# Reading a nanobody's interface with yeast YDL144C

The starting design is a 116-residue nanobody that sits against helices and neighboring loops of YDL144C, an uncharacterized protein from Saccharomyces cerevisiae.

Target sequence: MSRILVIGAGGVGVITALSLWLKKESDVSLVVRSDYDRVLKHGYTIESCDYGRLEGWRPHHIYSSVEDAASAADNQGYNYIVVTTKNIIDGPVNSRVSNIIRPVLEKNKELHGPQLTTHILLVQNGIDIEKEIWAEFPREQYRYTVLSGIQLIGSTKIGSGHISQVGQDHLSCGAFDPQDAAAIQAANDFVRMYSNEGQNFVEFDPRVRYSRWKKLLYNAAINTSTALVGLDVPRCLEFGVNKKSTEIEVFHPAMREIIAIAASEGIIIEEEFITMFTEITRKKVFKPSMCVDCEKGQLMELEVILGNPIRIAKRNGVATPTLSILYNLLVLVQAKLKERKGLLKFDEKTATLVDE

Starting nanobody: QLQLVESGGGLVQAGGSLRLSCTASGSTESMGWFRQGPGKEREFVAVISDSGGKTYYVDSVKGRFTISRDNAKNTLYLQMNSLKSEDTAVYYCAASGYSGSSSDYWGKGTRVTVSS

A model of the two together, with the target as the first chain:
């Protein structure tokens, strides 16, 4: 029986834990930060289009922190670490994925040495998100694989301990390194453990890099633009000059730049996807996740969605005029969010940033 | 260690044509061409998939350059037509490794000079 630690108890994380728990093939632990006491006492209330209504639900174990999960007296080591948190690499140092998972990797190594391979599943947006893991955990010292989860789900925390899932769960899971046989096997095993007899849709992804670059067309062009202006997709499209300028002058150029960057990395994305992604939410009055995060006063996944592709473009000599404007404006929005959260301080007497 | 060796560079008049080759010491996934003009940073030019079935070109060369490969010979080609002075550069062959994990492979380059 696999021991699975799910990190992040937002709408995605809780439904991920629920799906694994319902399958009855895994020992499921969940890290619940701010809602820990509420969930410990009363459990979750879940309203799911896939799994029905549950009241008082808990996975097998809950913890208030990753450190507590790792140091638990009955911890026998985790086979899987499933990271569902937002990846804010320009945020606080303790929010970096490598720092978040380190206590579990160290404990697994203490308990089992080289005999336990830890499978790290990143259910996060963006590209190059695995690179921090490779850099921080040398393969000479740690036994692990890195897996990619692309999850399309309409699941939201609507109150303390209350989850509403209105969009059907679709997970694509694969190995970041297509030559790593252990990672491929672990991804296929996770697909089997997550699948619930047609209640959700789960598939193995043999081309993780292609899938993430393709999804980035939408994220880098539409998530970013909507977050910058605070509008849903239909309003962005209808409010444009002649109802056309947003798609012709902003969305399409940004998407073409992503295609060029992916191509410079050897990933060829079909231009037909520009039209497909522009049209998929044209008639859906809906704010993409980055826009929602910004409106909630939360930091955005800016670096993994825009910063990383722009850095690749600079390295490879690919022009990104549209993405660079979007990125630099959103850097200012992110700084405003950081200032409101007390993570950044501006000295108005000197008109300069206060360093720590 | 995968090795890439470019050839076919030279001096050519504006409007002329030139064909570059790059021989790899073993099998590769995607392969591509980059270039570095005088006083400029290296820039991406074109890429071809492992099977040769898909290609991508930057706008500045689209319609003038054709990338192709012969997998039986482990050889990548770039046919350059209607050459312009701004095409003057050292051209580099690049290939992705099978893992895609740590580093790509590069040739040492071949010089193309387009005279007016």
């Amino acid at each position: 029986m696999s021991r699975i630690l799910v990190i992040g108890a937002g709408g995605v994380g809780v439904i991920t834990a629920l799906s694994l728990w319902l399958k009855k093939e895994s020992d499921v632990s969940l890290v619940v930060r701010s809602d820990y006491d509420r969930v410990l006492k009363h459990g979750y209330t879940i309203e799911s289009c896939d799994y029905g209504r549950l009241e008082g639900w808990r996975p097998h174990h809950i913890y208030s922190s990753v450190e507590d999960a790792a140091s638990a007296a009955d911890n026998q080591g985790y086979n899987y670490i499933v990271v569902t948190t937002k990846n804010i690499i320009d945020g606080p140092v303790n929010s970096r994925v490598s720092n978040i998972i380190r206590p579990v990797l160290e404990k697994n190594k203490e308990l089992h040495g080289p005999q336990l391979t830890t499978h790290i599943l990143l259910v996060q947006n963006g590209i190059d998100i695995e690179k921090e893991i490779w850099a921080e955990f040398p393969r000479e010292q740690y036994r692990y694989t890195v897996l990619s989860g692309i999850q399309l789900i309409g699941s939201t925390k609507i109150g303390s301990g209350h989850i509403s899932q209105v969009g059907q769960d679709h997970l694509s899971c694969g190995a970041f390194d297509p030559q790593d046989a252990a990672a491929i096997q672990a991804a296929n095993d996770f697909v089997r453990m997550y699948s619930n007899e047609g209640q959700n849709f789960v598939e193995f992804d043999p081309r993780v890099r292609y899938s993430r670059w393709k999804k980035l067309l939408y994220n880098a062009a539409i998530n970013t633009s909507t977050a910058l202006v605070g509008l849903d997709v239909p309003r962005c499209l209808e409010f444009g000059v002649n109802k056309k300028s947003t798609e012709i002058e902003v969305f399409h150029p940004a998407m073409r730049e992503i295609i060029a960057i992916a191509a410079s990395e050897g990933i060829i994305i079909e231009e037909e996807f520009i039209t497909m992604f522009t049209e998929i939410t044209r008639k859906k009055v809906f704010k993409p996740s980055m826009c929602v995060d910004c409106e909630k006063g939360q930091l955005m996944e800016l670096e993994v969605i825009l910063g990383n592709p722009i850095r690749i473009a600079k390295r490879n000599g690919v022009a990104t005029p549209t993405l660079s404007i979007l990125y630099n404006l959103l850097v200012l929005v992110q700084a405003k969010l950081k200032e409101r959260k007390g993570l950044l301080k501006f000295d108005e007497k000197t008109a300069t940033l206060v360093d720590e | 260690q995968l090795q890439l060796v470019e050839s076919g560079g030279g001096l050519v008049q504006a409007g002329g044509s030139l064909r570059l080759s790059c021989t790899a010491s073993g099998s590769t996934e995607s392969m591509g061409w980059f270039r570095q003009g005088p006083g400029k940073e290296r820039e991406f030019v074109a890429v071809i998939s492992d099977s040769g079935g898909k290609t991508y070109y930057v706008d500045s060369v689209k319609g003038r350059f054709t990338i192709s490969r012969d997998n039986a010979k482990n050889t990548l080609y770039l046919q350059m037509n209607s050459l312009k002075s701004e095409d003057t550069a050292v051209y580099y062959c690049a290939a992705s490794g099978y893992s895609g994990s740590s580093s790509d492979y590069w040739g040492k380059g071949t010089r193309v000079t387009v005279s007016s």

Every structure and every effect on binding described here comes from computation rather than experiment. Numbering runs sequentially along each chain, not by an antibody scheme.

The binder's F44, V47 and Y56 gather around target A263, with Y56 also covering I259 and A260. F44 makes a backbone-to-backbone hydrogen bond with target N316. Binder S30 hydrogen-bonds to the backbone of target G266, and binder K54 forms a salt bridge with E270.

## 1. S30T+V47F+G100D

Is the S30T+V47F+G100D design a stronger binder?

No, it is predicted to be far weaker, and the start remains the running best. Originally, binder S30 bonds to target G266, V47 rests against A263 and I268, and G100 grazes R209. The changed nanobody cannot be placed reliably, so its contacts are unknown. Phenylalanine may crowd a valine-sized space, or aspartate may restrict a loop that needs glycine's flexibility, but no change is isolated.

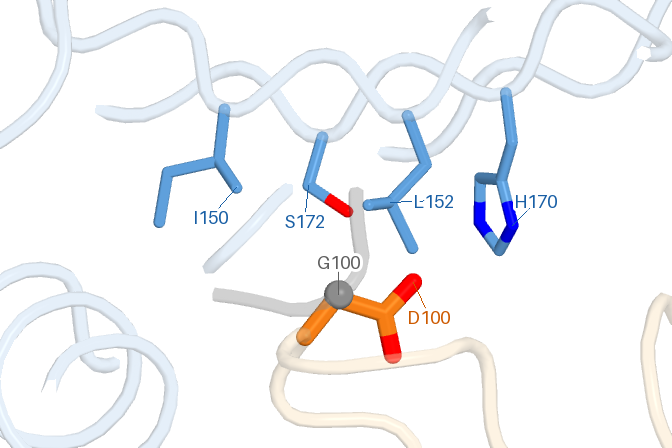
G100D near target I150, L152, H170 and S172, with the old binder overlaid on the new pose, the old residue gray, the new orange and target residues blue. In every panel, a dashed line is a polar contact in that particular model; the text goes by what most predictions agree on, which may be fewer bonds.

## 2. A95T+S96R+S101R+S103F

What effect does A95T+S96R+S101R+S103F have on affinity?

Predicted affinity increases, and this design becomes the running best. The three serines had little or no contact with the target. Now binder F103 lies across target S264, E265 and G266, and R101 leans on target W134. Binder R96 comes near the like-charged target R209, while position 95 makes no lasting contact. Burying more surface under larger side chains plausibly helps, though the credit cannot be divided.

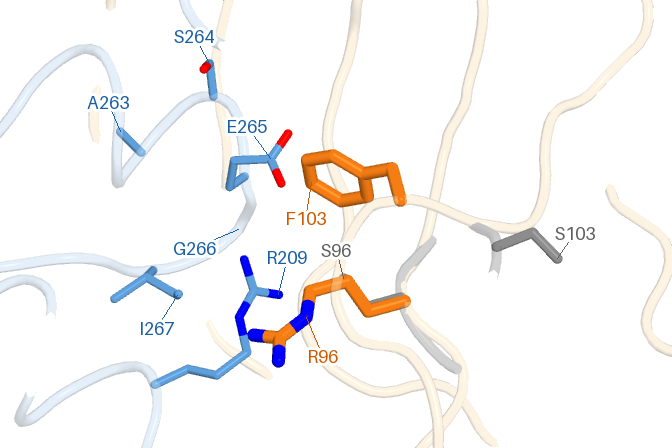
S103F and S96R with target R209 and A263 through I267, the old binder overlaid on the new pose.

## 3. T55M

Good or bad for binding: T55M?

Neither, according to the prediction, so the running best stands. Both side chains only brush target I268, which suggests that the extra hydrophobic length finds little to cover. A salt bridge appears between binder E29 and target R207 without evident benefit.

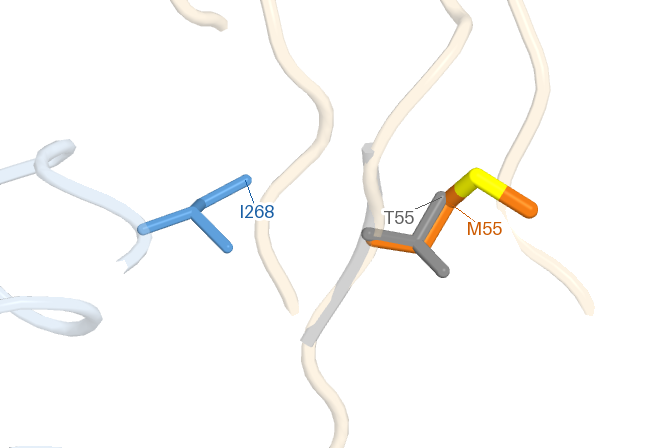
T55M beside target I268.

## 4. I48M+Y56V

How does I48M+Y56V rate as a modification?

Very harmful to predicted binding, and it is dropped. Binder position 48 skims target I268 either way. Y56 covered target I259, A260 and A263, whereas the shorter valine misses A260. Elsewhere, binder F34 leaves target N316, F103 leaves E265, and Y98 loses its hydrogen bond to Q179.

New contacts, including a salt bridge from binder K62 to target E271, do not compensate. Removing the aromatic ring from the helix is the likelier cause, although I48M could disturb the nanobody's core.

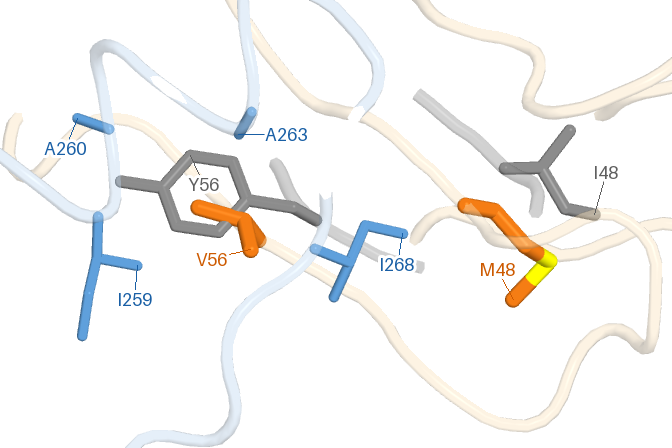
Y56V and I48M with target I259, A260, A263 and I268.

## 5. S30T+T95A

What does S30T+T95A do to binding?

It enhances modelled binding, giving a new running best. Binder T30 retains a hydroxyl and, like serine, hydrogen-bonds to the backbone of target G266. Position 95 returns to alanine, still with no persistent partner. The contacts do not explain the gain.

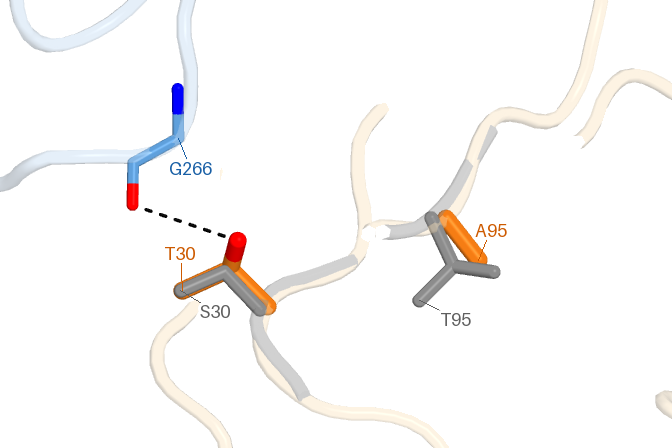
S30T and T95A with target G266.

## 6. S49D+D50P

Does S49D+D50P make a stronger binder?

No, it is expected to bind about as well, and the running best is unchanged. Before and after, binder position 49 grazes target I268 and position 50 has no stable contact. Binder Y98 stops resting against target Q179, at no apparent net cost.

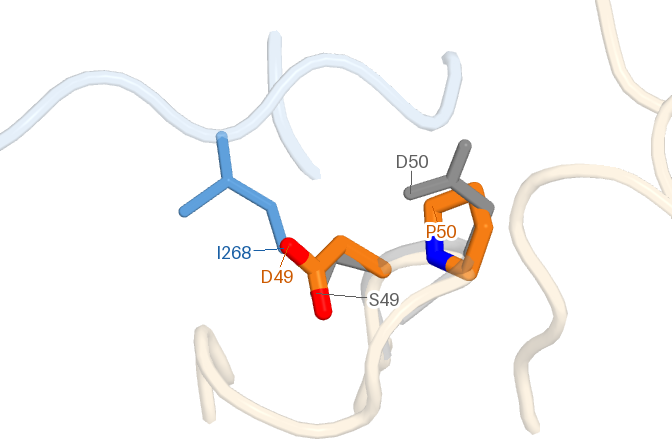
S49D and D50P with target I268.

## 7. T30S+Y98W+S99H

How does T30S+Y98W+S99H affect affinity?

It has no discernible effect on computed affinity and is not kept. Binder S30 preserves the bond to target G266, and W98 meets Q179 as tyrosine did. H99 keeps serine's contact with target Q179 and adds a hydrogen bond to D177, while binder V47 picks up G266. A new polar bond may only repay the cost of displacing water.

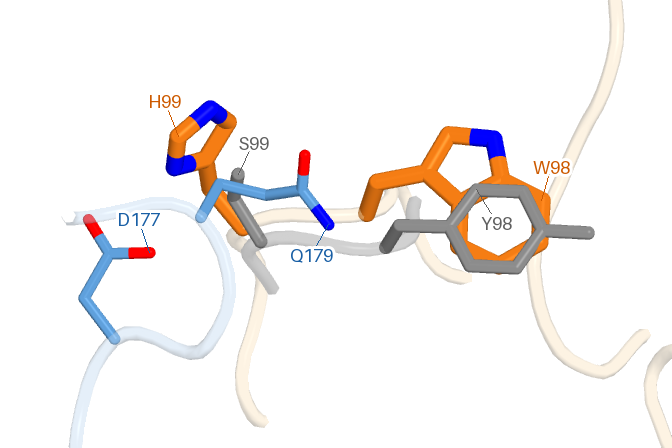
S99H and Y98W with target D177 and Q179.

## 8. T30S+F103W

Good or bad for binding: T30S+F103W?

Slightly bad, by prediction, so the running best holds. Binder position 30 keeps its bond to target G266. W103 covers the same stretch as phenylalanine and adds a hydrogen bond to the backbone of target S264. Binder R96 gains a bond to the backbone of target E265, and R101 pairs with target D177 but approaches the positive R139. That repulsion or the bulkier ring might offset the gains.

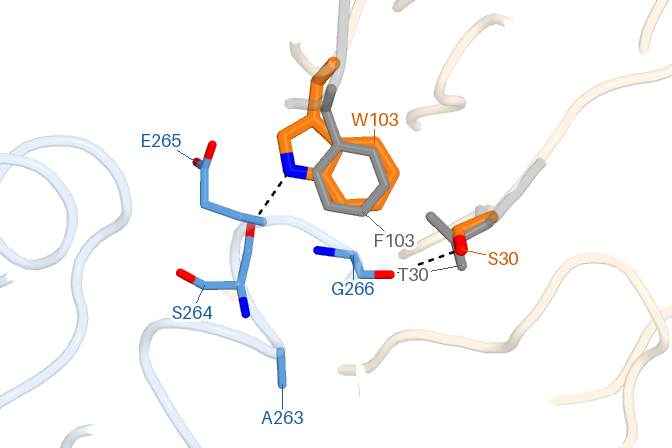
F103W and T30S with target A263, S264, E265 and G266.

## 9. T30S+S49D+D50P

How does T30S+S49D+D50P rate?

Slightly beneficial to predicted binding, and all three changes enter the running best. Binder S30 still bonds to target G266, D49 only skims I268, and P50 has no regular partner, so the contacts offer no explanation. This design differs from design 6 only by T30S, suggesting that serine is at least as suitable as threonine in this setting.

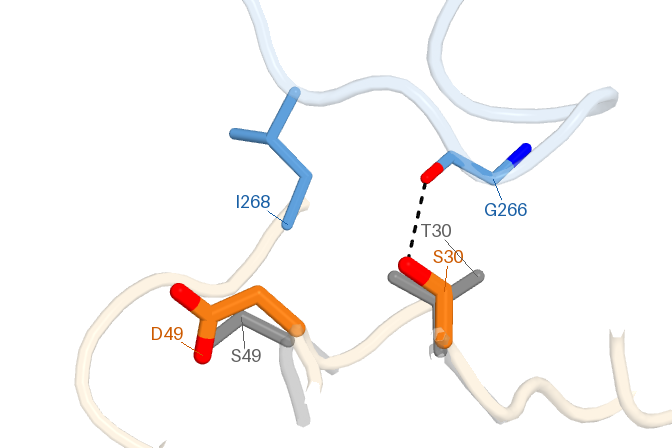
T30S and S49D with target G266 and I268.

## 10. P50S

What does P50S do to binding?

It leaves modelled binding essentially unchanged, and proline stays. Neither residue holds a contact with the target, and this single change suggests that proline's rigidity is not essential here.

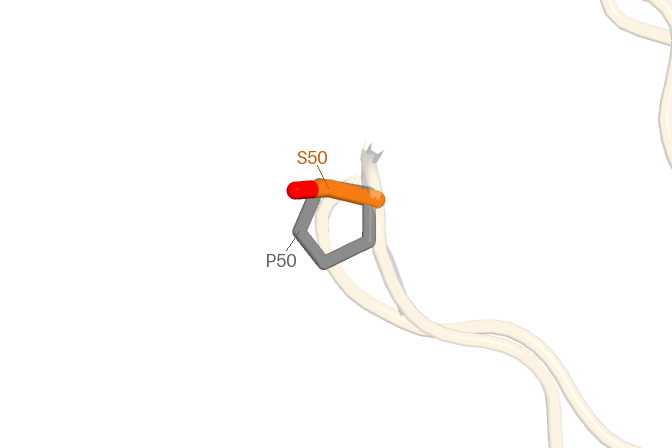
P50S, with no target residue close enough to draw.

## 11. P50S+Y98W+G100S

Is the P50S+Y98W+G100S design a stronger binder?

No, its predicted binding is similar, and it is set aside. Binder position 50 remains out of contact, W98 takes tyrosine's place against target Q179, and S100 grazes R209 as glycine did. Glycine therefore seems dispensable in this background, which weakens the flexibility explanation for design 1.

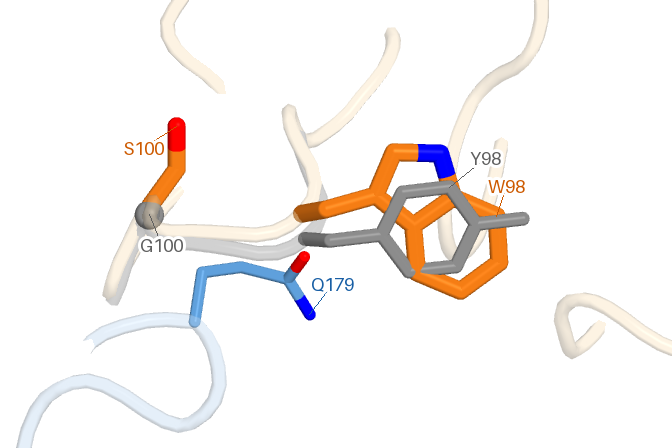
Y98W and G100S with target Q179.

## 12. P50S+Y98W+S99A

What is the effect of P50S+Y98W+S99A on affinity?

None is discernible in the prediction, so the running best continues. Binder position 50 again has no partner. Lacking a hydroxyl, A99 gives up the hydrogen bond to target D177 and settles against Q179. Position 98 trades its packing against Q179 for a bond from its own backbone.

Binder K54 also presses against target E270, and R96 escapes the like charge of R209. Either the D177 bond is worth little or these shifts compensate.

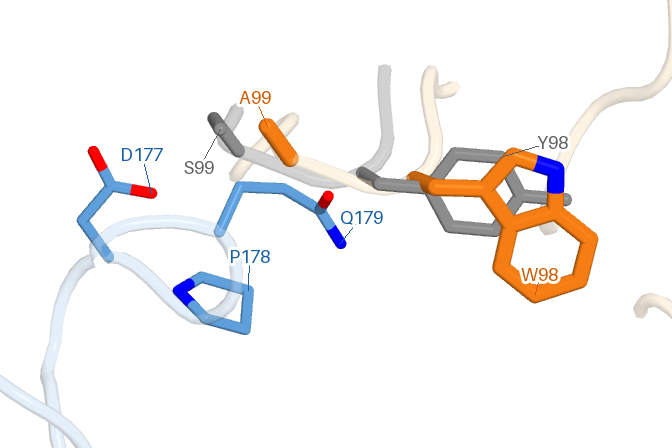
S99A and Y98W with target D177, P178 and Q179.

## 13. S102N

Good or bad for binding: S102N?

Bad: predicted binding weakens, so serine stays. Binder S102 lightly touches target E265. Asparagine also reaches toward K131 and R209 without engaging any of them firmly, and binder R96 loses its packing against target G266. The larger side chain may unsettle the loop while gaining little itself.

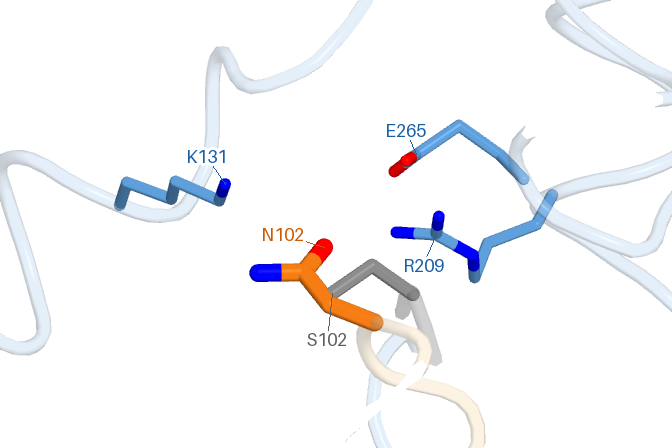
S102N with target K131, R209 and E265.

## 14. P50S+K54R+Y98W

How does P50S+K54R+Y98W rate as a modification?

Most likely neutral for computed binding, and it is not carried forward. Like lysine, binder R54 lies against target I268, forms a salt bridge with E270 and sits near the positive R207. W98 maintains the contact with target Q179, and position 50 still makes none. Either long, positive side chain appears to serve at 54.

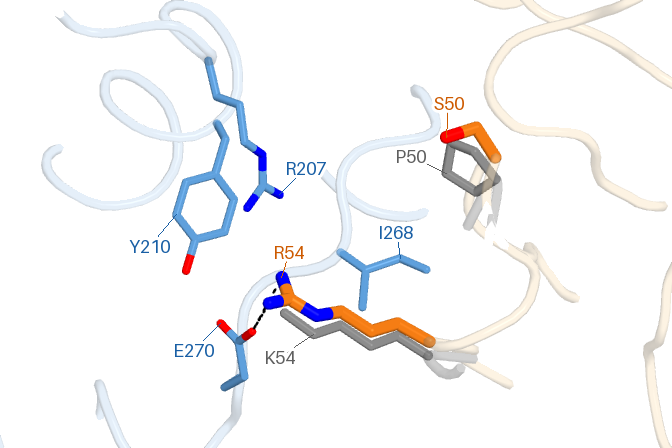
K54R and P50S with target R207, Y210, I268 and E270.

## What the target asks of a binder

The overall best is design 9, which differs from the start by S49D+D50P+S96R+S101R+S103F. It is predicted to bind far better than the start, with a confidently modelled interface.

Final nanobody: QLQLVESGGGLVQAGGSLRLSCTASGSTESMGWFRQGPGKEREFVAVIDPSGGKTYYVDSVKGRFTISRDNAKNTLYLQMNSLKSEDTAVYYCAARGYSGRSFDYWGKGTRVTVSS

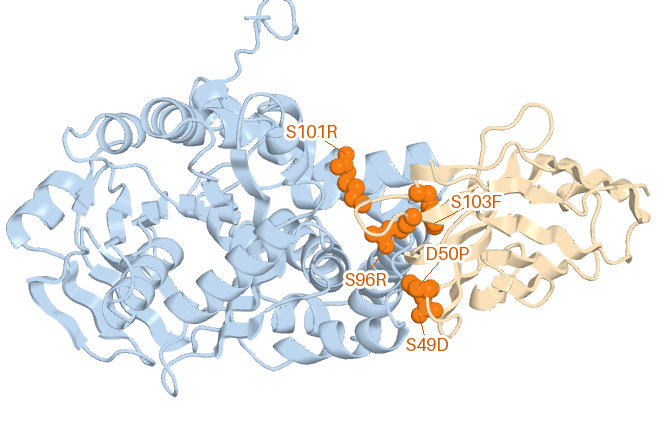
The final complex, with the target pale blue, the binder pale orange and side chains that differ from the start as orange spheres.

The predictions favor a hydrophobic center, with binder F44, V47 and Y56 around target A263 and F103 across S264 to G266. Binder F34 and the backbone of F44 hold target N316, and a small hydroxyl side chain at binder position 30 bonds to G266.

Around that center, the favored design uses long, positive side chains: K54 pairs with target E270, R101 with D128, and R96 bonds to the backbone of E265. Binder positions 50, 55, 98 and 99 tolerate the alternatives tried.

The predictions argue against replacing the binder's small S102 with asparagine. They also strongly disfavor the combinations containing V47F+G100D or Y56V, and mildly the one containing F103W, although none of those changes is tested alone.